Substitutions in a minibinder against a bacterial lipoyl-binding domain

The target, a bacterial lipoyl-binding domain-containing protein, had this sequence: MQNENELRKLNIDETIYETEVPDSFNKRWIPPDIRLVNAFIPGTVVEVKTTAGTVVKEGDVLLILDAMKMYNEITAPVSGTVDVVAVSAGERVEKNQLLVRLK

The starting design, a minibinder of 66 residues, had this sequence: GNEDDEEIKEFLYQIYNIMKEELKKSGKPISVQIRLKGYGFRNIIKSIDDVEKFYKFLLIVFVEDQ

A model of the two together, with the target as the first chain:
């Protein structure tokens, strides 16, 4: 209910922009299980910043993915406990490959 | 379809413009975090060139690589 109506957020430093996301965006980008943190683009894992058993909050950085010559910090989409870290630093990953599973 | 792509492109272009304005206002590198339901990632944007790269990245991720 409340989570279903939450605004999408763009956070730039300490400024949060709450924008109305197009309906087509929502249809395209809601994964079936948000506790499965998958790569949304192919890349190479630069660093893994978490381990199984770690308690994380939404927004905590889990790992760094080098994609398109940019370092992308992959963050926890929800709070939880890290169940599995499925990748290692230096590993090439493909789109939709599991990176981290939360519980 | 193509209508959905154009709506998403317009949304991403708004984000692109916000990033450019915030970079100008701050005069220093900015941290840009995008939070969608089920997805989260963050990038450090140090220059206008980085804004252009990140905008292209967003187009690929959210429009082209479907």
């Amino acid at each position: 209910m409340q989570n279903e109506n939450e605004l999408r957020k763009l956070n730039i430093d300490e400024t949060i922009y709450e924008t109305e996301v197009p309906d087509s965006f929502n249809k395209r980008w809601i994964p079936p299980d948000i506790r499965l943190v998958n790569a949304f683009i192919p890349g190479t894992v630069v660093e893994v910043k978490t381990t199984a058993g770690t308690v994380v909050k939404e927004g905590d950085v889990l790992l760094i993915l080098d994609a398109m010559k940019m370092y992308n910090e992959i963050t926890a989409p929800v709070s939880g406990t890290v169940d599995v870290v499925a990748v290692s630093a230096g590993e090439r990953v493909e789109k939709n490959q599991l990176l981290v599973r939360l519980k | 379809g193509n209508e959905d792509d154009e709506e998403i492109k317009e949304f991403l272009y708004q984000i692109y413009n916000i990033m450019k304005e915030e970079l100008k206002k701050s005069g220093k590198p900015i941290s840009v975090q995008i939070r969608l339901k089920g997805y989260g990632f963050r990038n450090i944007i140090k220059s206008i060139d980085d804004v252009e790269k990140f905008y292209k990245f967003l187009l690929i991720v959210f429009v082209e690589d479907q």

In the starting model, the binder's first helix lay against target L10, Y17, V21 and F25. Its first strand paired with the target backbone at K9, N11 and D13, and its second strand at E73 and T75. Its second helix covered a largely nonpolar surface that included target F40, I41, M68 and M70.

All structures and outcomes here came from a structure prediction model rather than measurement, and real binding may differ. Each variant was built on and compared with the current lead, initially the starting design.

Together, F54A and F62I seemed to diminish predicted affinity. In the binder's second helix, F54 had rested on target M70, while F62 had touched target F25 and W29. Both substitutions removed aromatic surface, but the variant could not be placed reliably, and neither could be blamed alone.

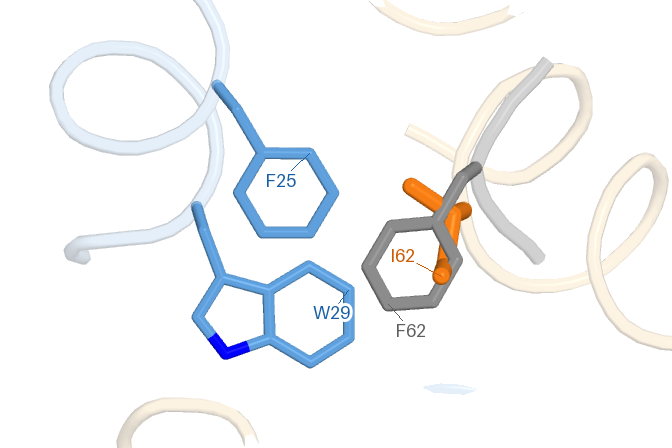
F62I near target F25 and W29, with the old side chain in gray, the new one in orange and target residues in blue. In every panel, a dashed line is a polar contact in that particular model; some don't hold up in repeat predictions, and the text doesn't count them.

Modeling suggested that, upon L36R, the binder lost affinity for the target. L36, in the first strand, had lain against target R8 and F25. The new complex was too uncertain to read, though a positive charge would plausibly be unwelcome beside another arginine and a nonpolar ring.

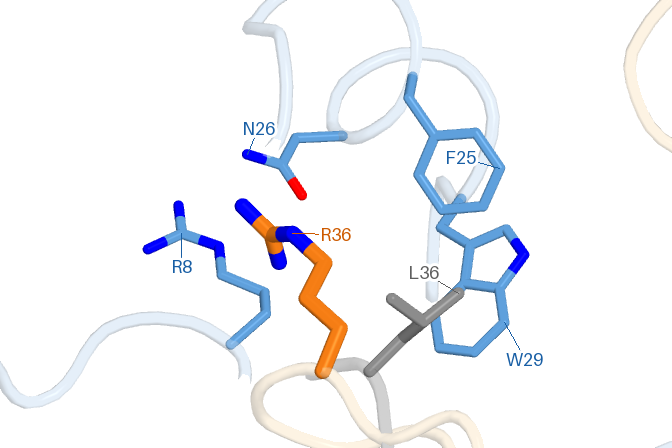
L36R with target R8, F25, N26 and W29.

In the variant carrying D5P and F54H, the binder's predicted hold on the target was much weaker. D5, in the first helix, had formed a salt bridge with target R28, which proline cannot make, and histidine offered target M70 a more polar partner than F54. Either might have mattered, as no dependable arrangement emerged.

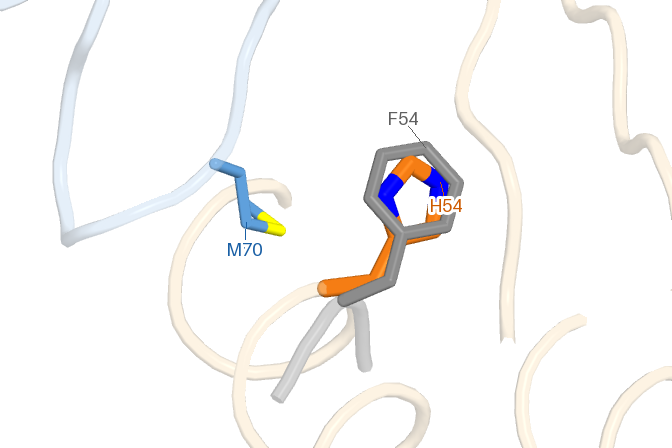
F54H beside target M70.

If F41N and K53Y were adopted, the prediction went, the current lead would be roughly matched as a binder. In the second strand, N41 kept the backbone hydrogen bond to target T75 but gave up the contact with target F40. In the second helix, Y53 touched target K69 as well as M70. A gain may have offset a loss, and the lead was kept.

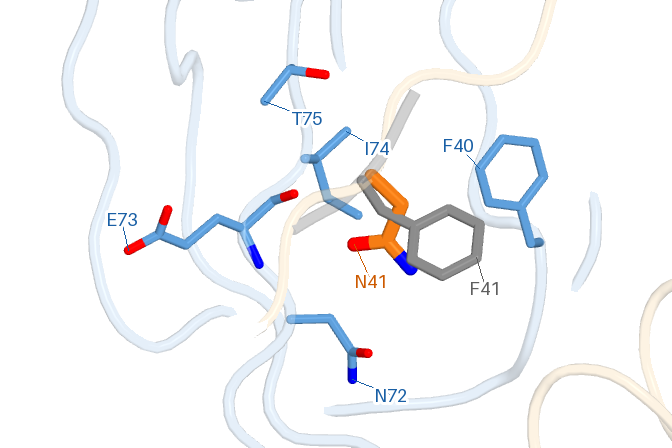
F41N with target F40, N72, E73, I74 and T75.

I15A seemed to lower the modeled affinity. I15, in the first helix, had made a hydrophobic contact with target L10. The model could not settle on a position for the variant, but alanine was probably too short to reach that leucine or to support the binder's own core.

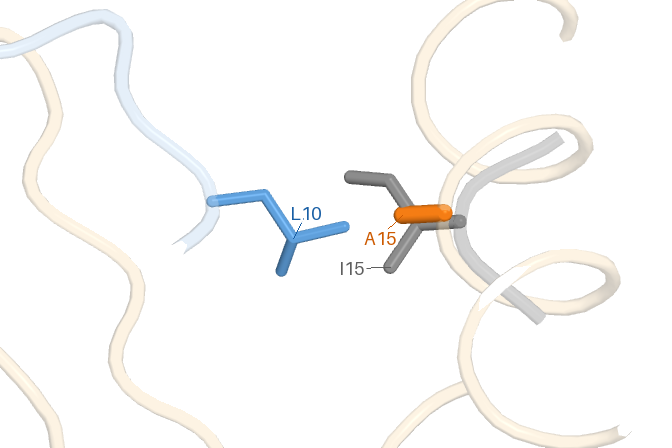
I15A beside target L10.

Modeling suggested that, upon F11Y and F57M, the binder gained a great deal of affinity. In the first helix, F11 had touched target V21, P22 and F25. Y11 traded F25 for target T19 and E20 and formed a hydrogen bond to T19, as suits a ring with a polar tip. In the second helix, the flexible M57 met the same target residues as F57, namely F40, I41, M68 and N72. The credit could not be divided, and both substitutions entered the current lead.

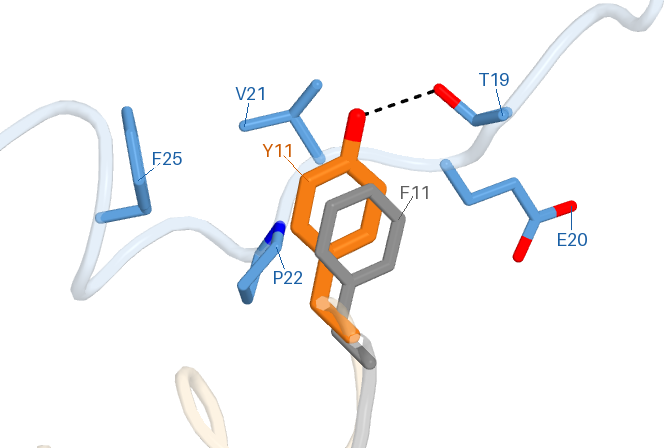
F11Y with target T19, E20, V21, P22 and F25.

In the K53R variant, the binder's computed hold on the target was essentially unchanged. Arginine kept the lysine's contact with target M70 and added target K69. Both side chains have a long stem and a positive tip, which may explain the similarity. The substitution was not retained.

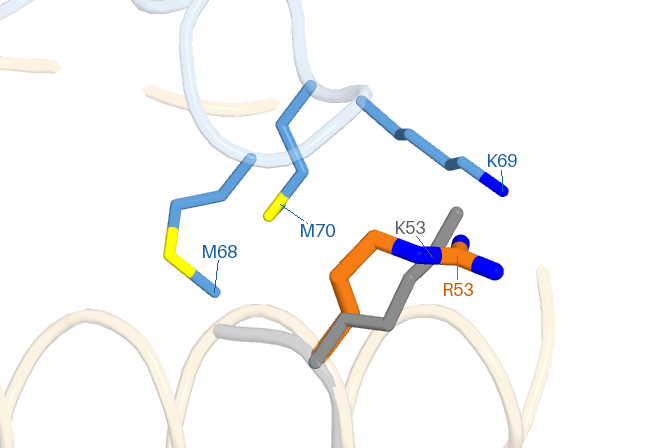
K53R with target M68, K69 and M70.

With V61A, the current lead was predicted to be outperformed. Alanine at this second-helix position still touched target F40 and I41, and its backbone gained a hydrogen bond to target K95. Neighboring binder F62 also reached target F40, suggesting that the smaller side chain let the helix settle more snugly. This variant became the current lead.

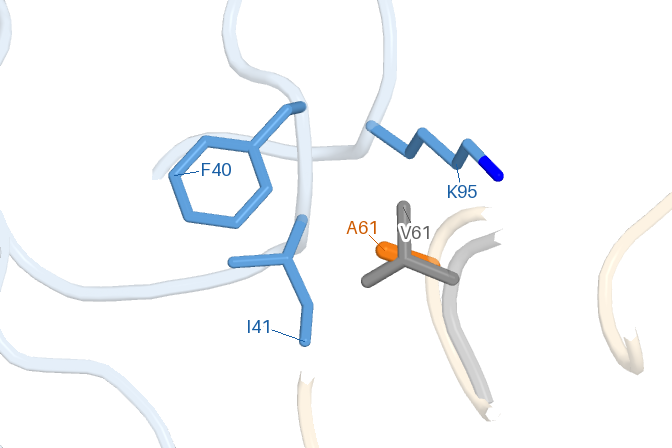
V61A with target F40, I41 and K95.

I18E seemed to cut predicted affinity sharply. I18, in the first helix, had rested against target L10 and Y17, whereas glutamate found no lasting partner on the target. Binder Y39 also lost its contacts with target W29 and P31. A charge probably suited this hydrophobic patch poorly, with effects that spread along the interface.

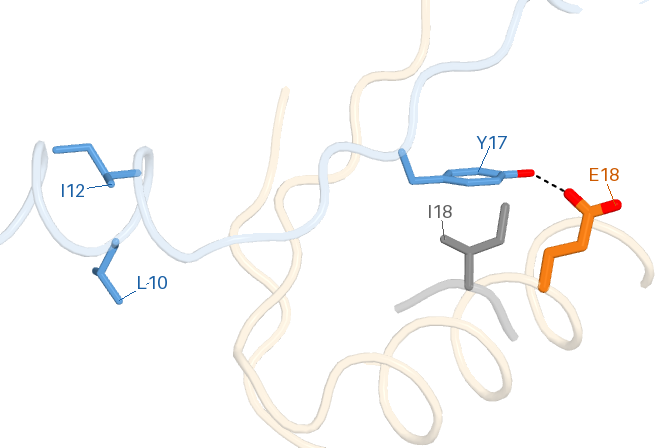
I18E with target L10, I12 and Y17.

Modeling suggested that, upon N43S and K56T, the binder lost much of its affinity. N43, in the second strand, had hydrogen bonded to target N72 and the backbone of Y71, and the shorter serine kept only the bond to N72. T56, in the second helix, sat against target M68, which lysine had only grazed. Binder G40 and F41 also lost their backbone bonds to target T75, so loosened strand pairing was a likely cause, although neither substitution was tested alone.

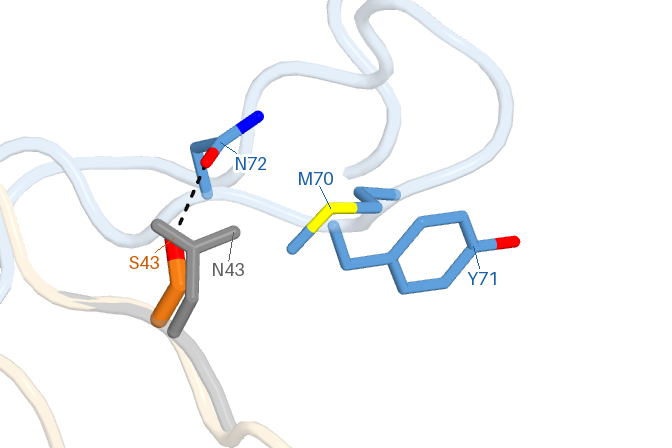
N43S with target M70, Y71 and N72.

In the variant with I8V and A61M, the binder's modeled hold was far weaker. V8, in the first helix, kept target F25 and R28 but no longer reached S24. M61 touched target F40 but lost I41 and the backbone bond to K95. Crowding at position 61 would fit the earlier preference for alanine over valine, though I8V may also have contributed.

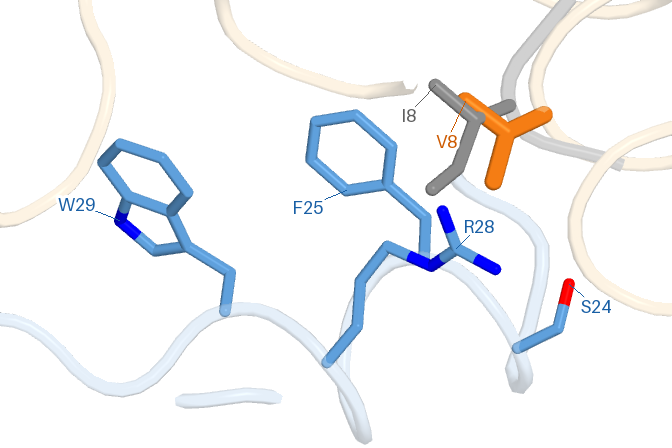
I8V with target S24, F25, R28 and W29.

If G40L were adopted, the current lead was expected to remain the better binder by a wide margin. Binder G40, in the second strand, had paired with target T75 through its backbone. Leucine lost that pairing and only brushed target G59, E73 and T75, while binder F41 lost its own bond to T75. The side chain apparently disturbed the strand without finding a useful surface in return.

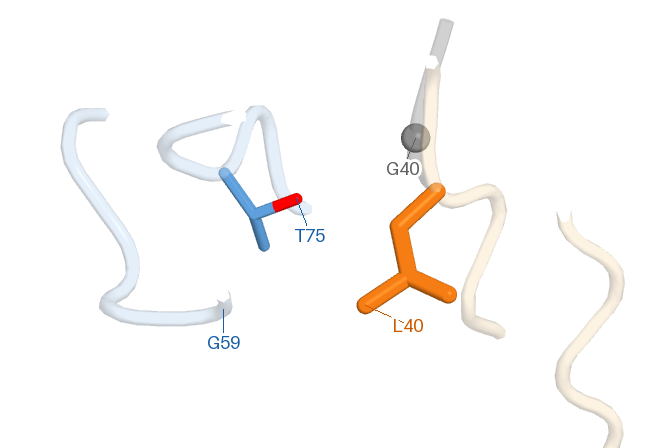
G40L with target G59 and T75.

R35V and G40A together seemed to leave predicted affinity intact. In the first strand, V35 kept the backbone pairing with target K9 but lacked the arginine's salt bridge to target E58. A40 preserved the bonds to target T75 and added a contact with target P77. Either both were harmless or their effects canceled, and the lead stayed as it was.

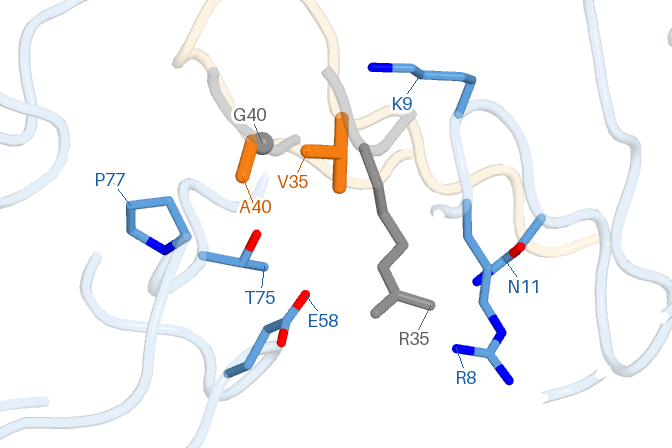
R35V and G40A with target R8, K9, N11, E58, T75 and P77.

Modeling suggested that, upon G40Y, the binder gained affinity. Tyrosine kept the backbone bonds to target T75 and lay against target I34 and P77. Size alone therefore could not explain the leucine result, and a flat ring may have fitted where a branched chain did not. The binder also shifted: its Q33 gained a hydrogen bond to target T75, its S31 now paired with target Y17, and its D4, D5 and E7 lost their links to target S24 and R28. The gain may have owed something to this new placement. G40Y was carried into the current lead.

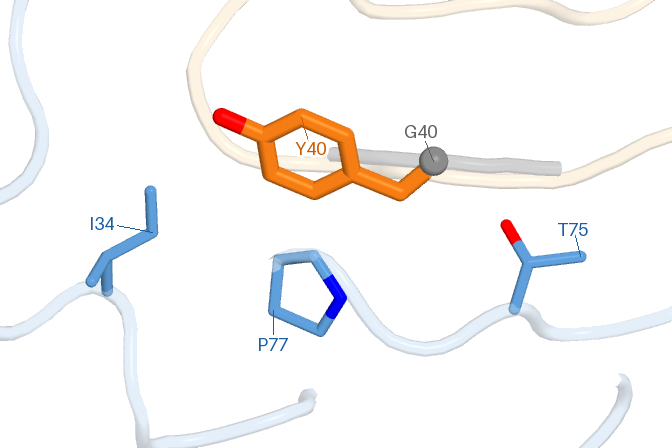
G40Y with target I34, T75 and P77, the old binder being superimposed on the new pose.

In the S31D variant, the binder's predicted hold was greatly weakened. The binder moved, and this first-strand position paired with target D13 instead of Y17. Binder Y40 lost target I34, and binder Q33 lost its bond to target T75. Aspartate generally favors strands poorly, and here it ended up beside another negative charge, either of which could have been costly.

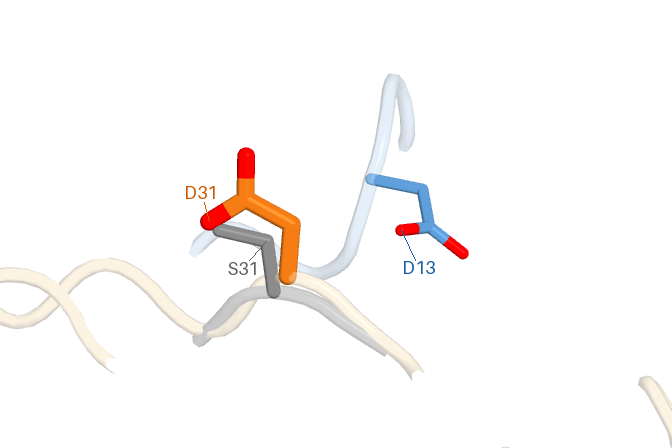
S31D beside target D13, with the old binder laid over the new pose.

With L36K and K53R, the current lead was expected to remain much the better binder. K36 left target F25, instead touching W29 and hydrogen bonding to N26, while R53 stayed on target M70. The binder shifted, and its second strand lost contacts with target I74 and T75. Because K53R had been neutral in an earlier lead and L36R unfavorable, the charge at position 36 was the likelier cause.

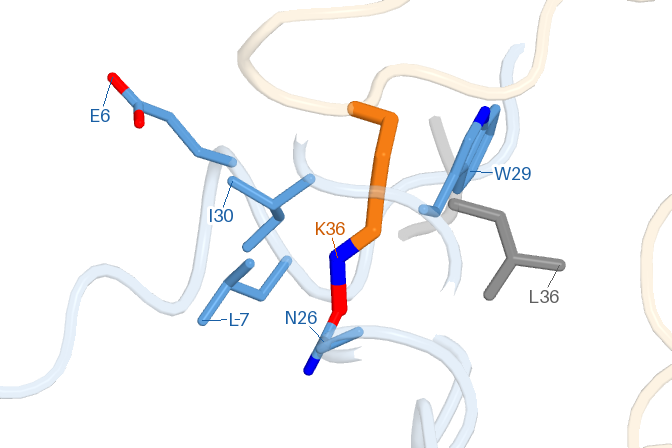
L36K with target E6, L7, N26, W29 and I30, the old binder being overlaid on the new pose.

Y40G and F41M together seemed to leave the computed affinity about the same. Glycine gave up target I34 and P77 but kept the pairing with T75. M41 retained target F40, lost I74 and gained a backbone bond to T75. The binder shifted again, restoring its contacts with target S24 and R28. These changes may have made up for the missing tyrosine, and the current lead was kept.

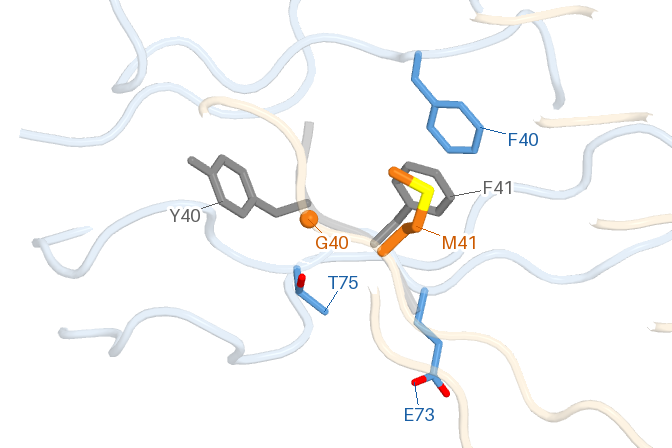
Y40G and F41M with target F40, E73 and T75, the old binder being placed onto the new pose.

The best design overall thus carried F11Y, G40Y, F57M and V61A. It had a confidently modeled interface and was predicted to bind far better than the start. Its sequence was: GNEDDEEIKEYLYQIYNIMKEELKKSGKPISVQIRLKGYYFRNIIKSIDDVEKFYKMLLIAFVEDQ

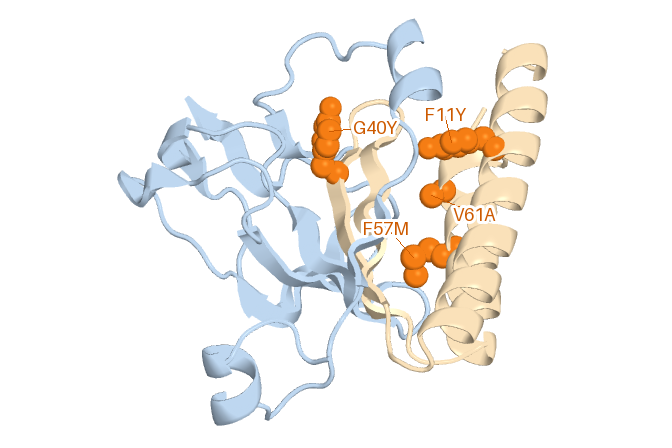
The whole final complex, with the target in pale blue, the binder in pale orange and side chains that differ from the start as orange spheres.

For this target, the predictions favored a binder whose second strand stayed paired with target E73 and T75. Binder position 40 did well with tyrosine against target I34 and P77, and glycine or alanine was workable in some combinations, whereas leucine broke the pairing. The final design also kept R42 for a salt bridge with target E73 and N43 for hydrogen bonds to target Y71 and N72.

Over target F40, I41, M68 and M70, the predictions favored a nonpolar helix face, with a small residue at binder position 61, methionine at 57 and phenylalanine at 54, though the last two were changed only in pairs. Position 53 was more forgiving. Near target V21 and F25, the favored binder residues were tyrosine at 11, introduced together with M57, and leucine at 36.

The changes to avoid, according to the models, were a positive charge at binder position 36, a negative charge at 18 or 31, alanine at 15 and probably a long side chain at 61. Positions 15 and 18 were tested before the binder shifted and were not among its final contacts, so their importance in that arrangement remained uncertain.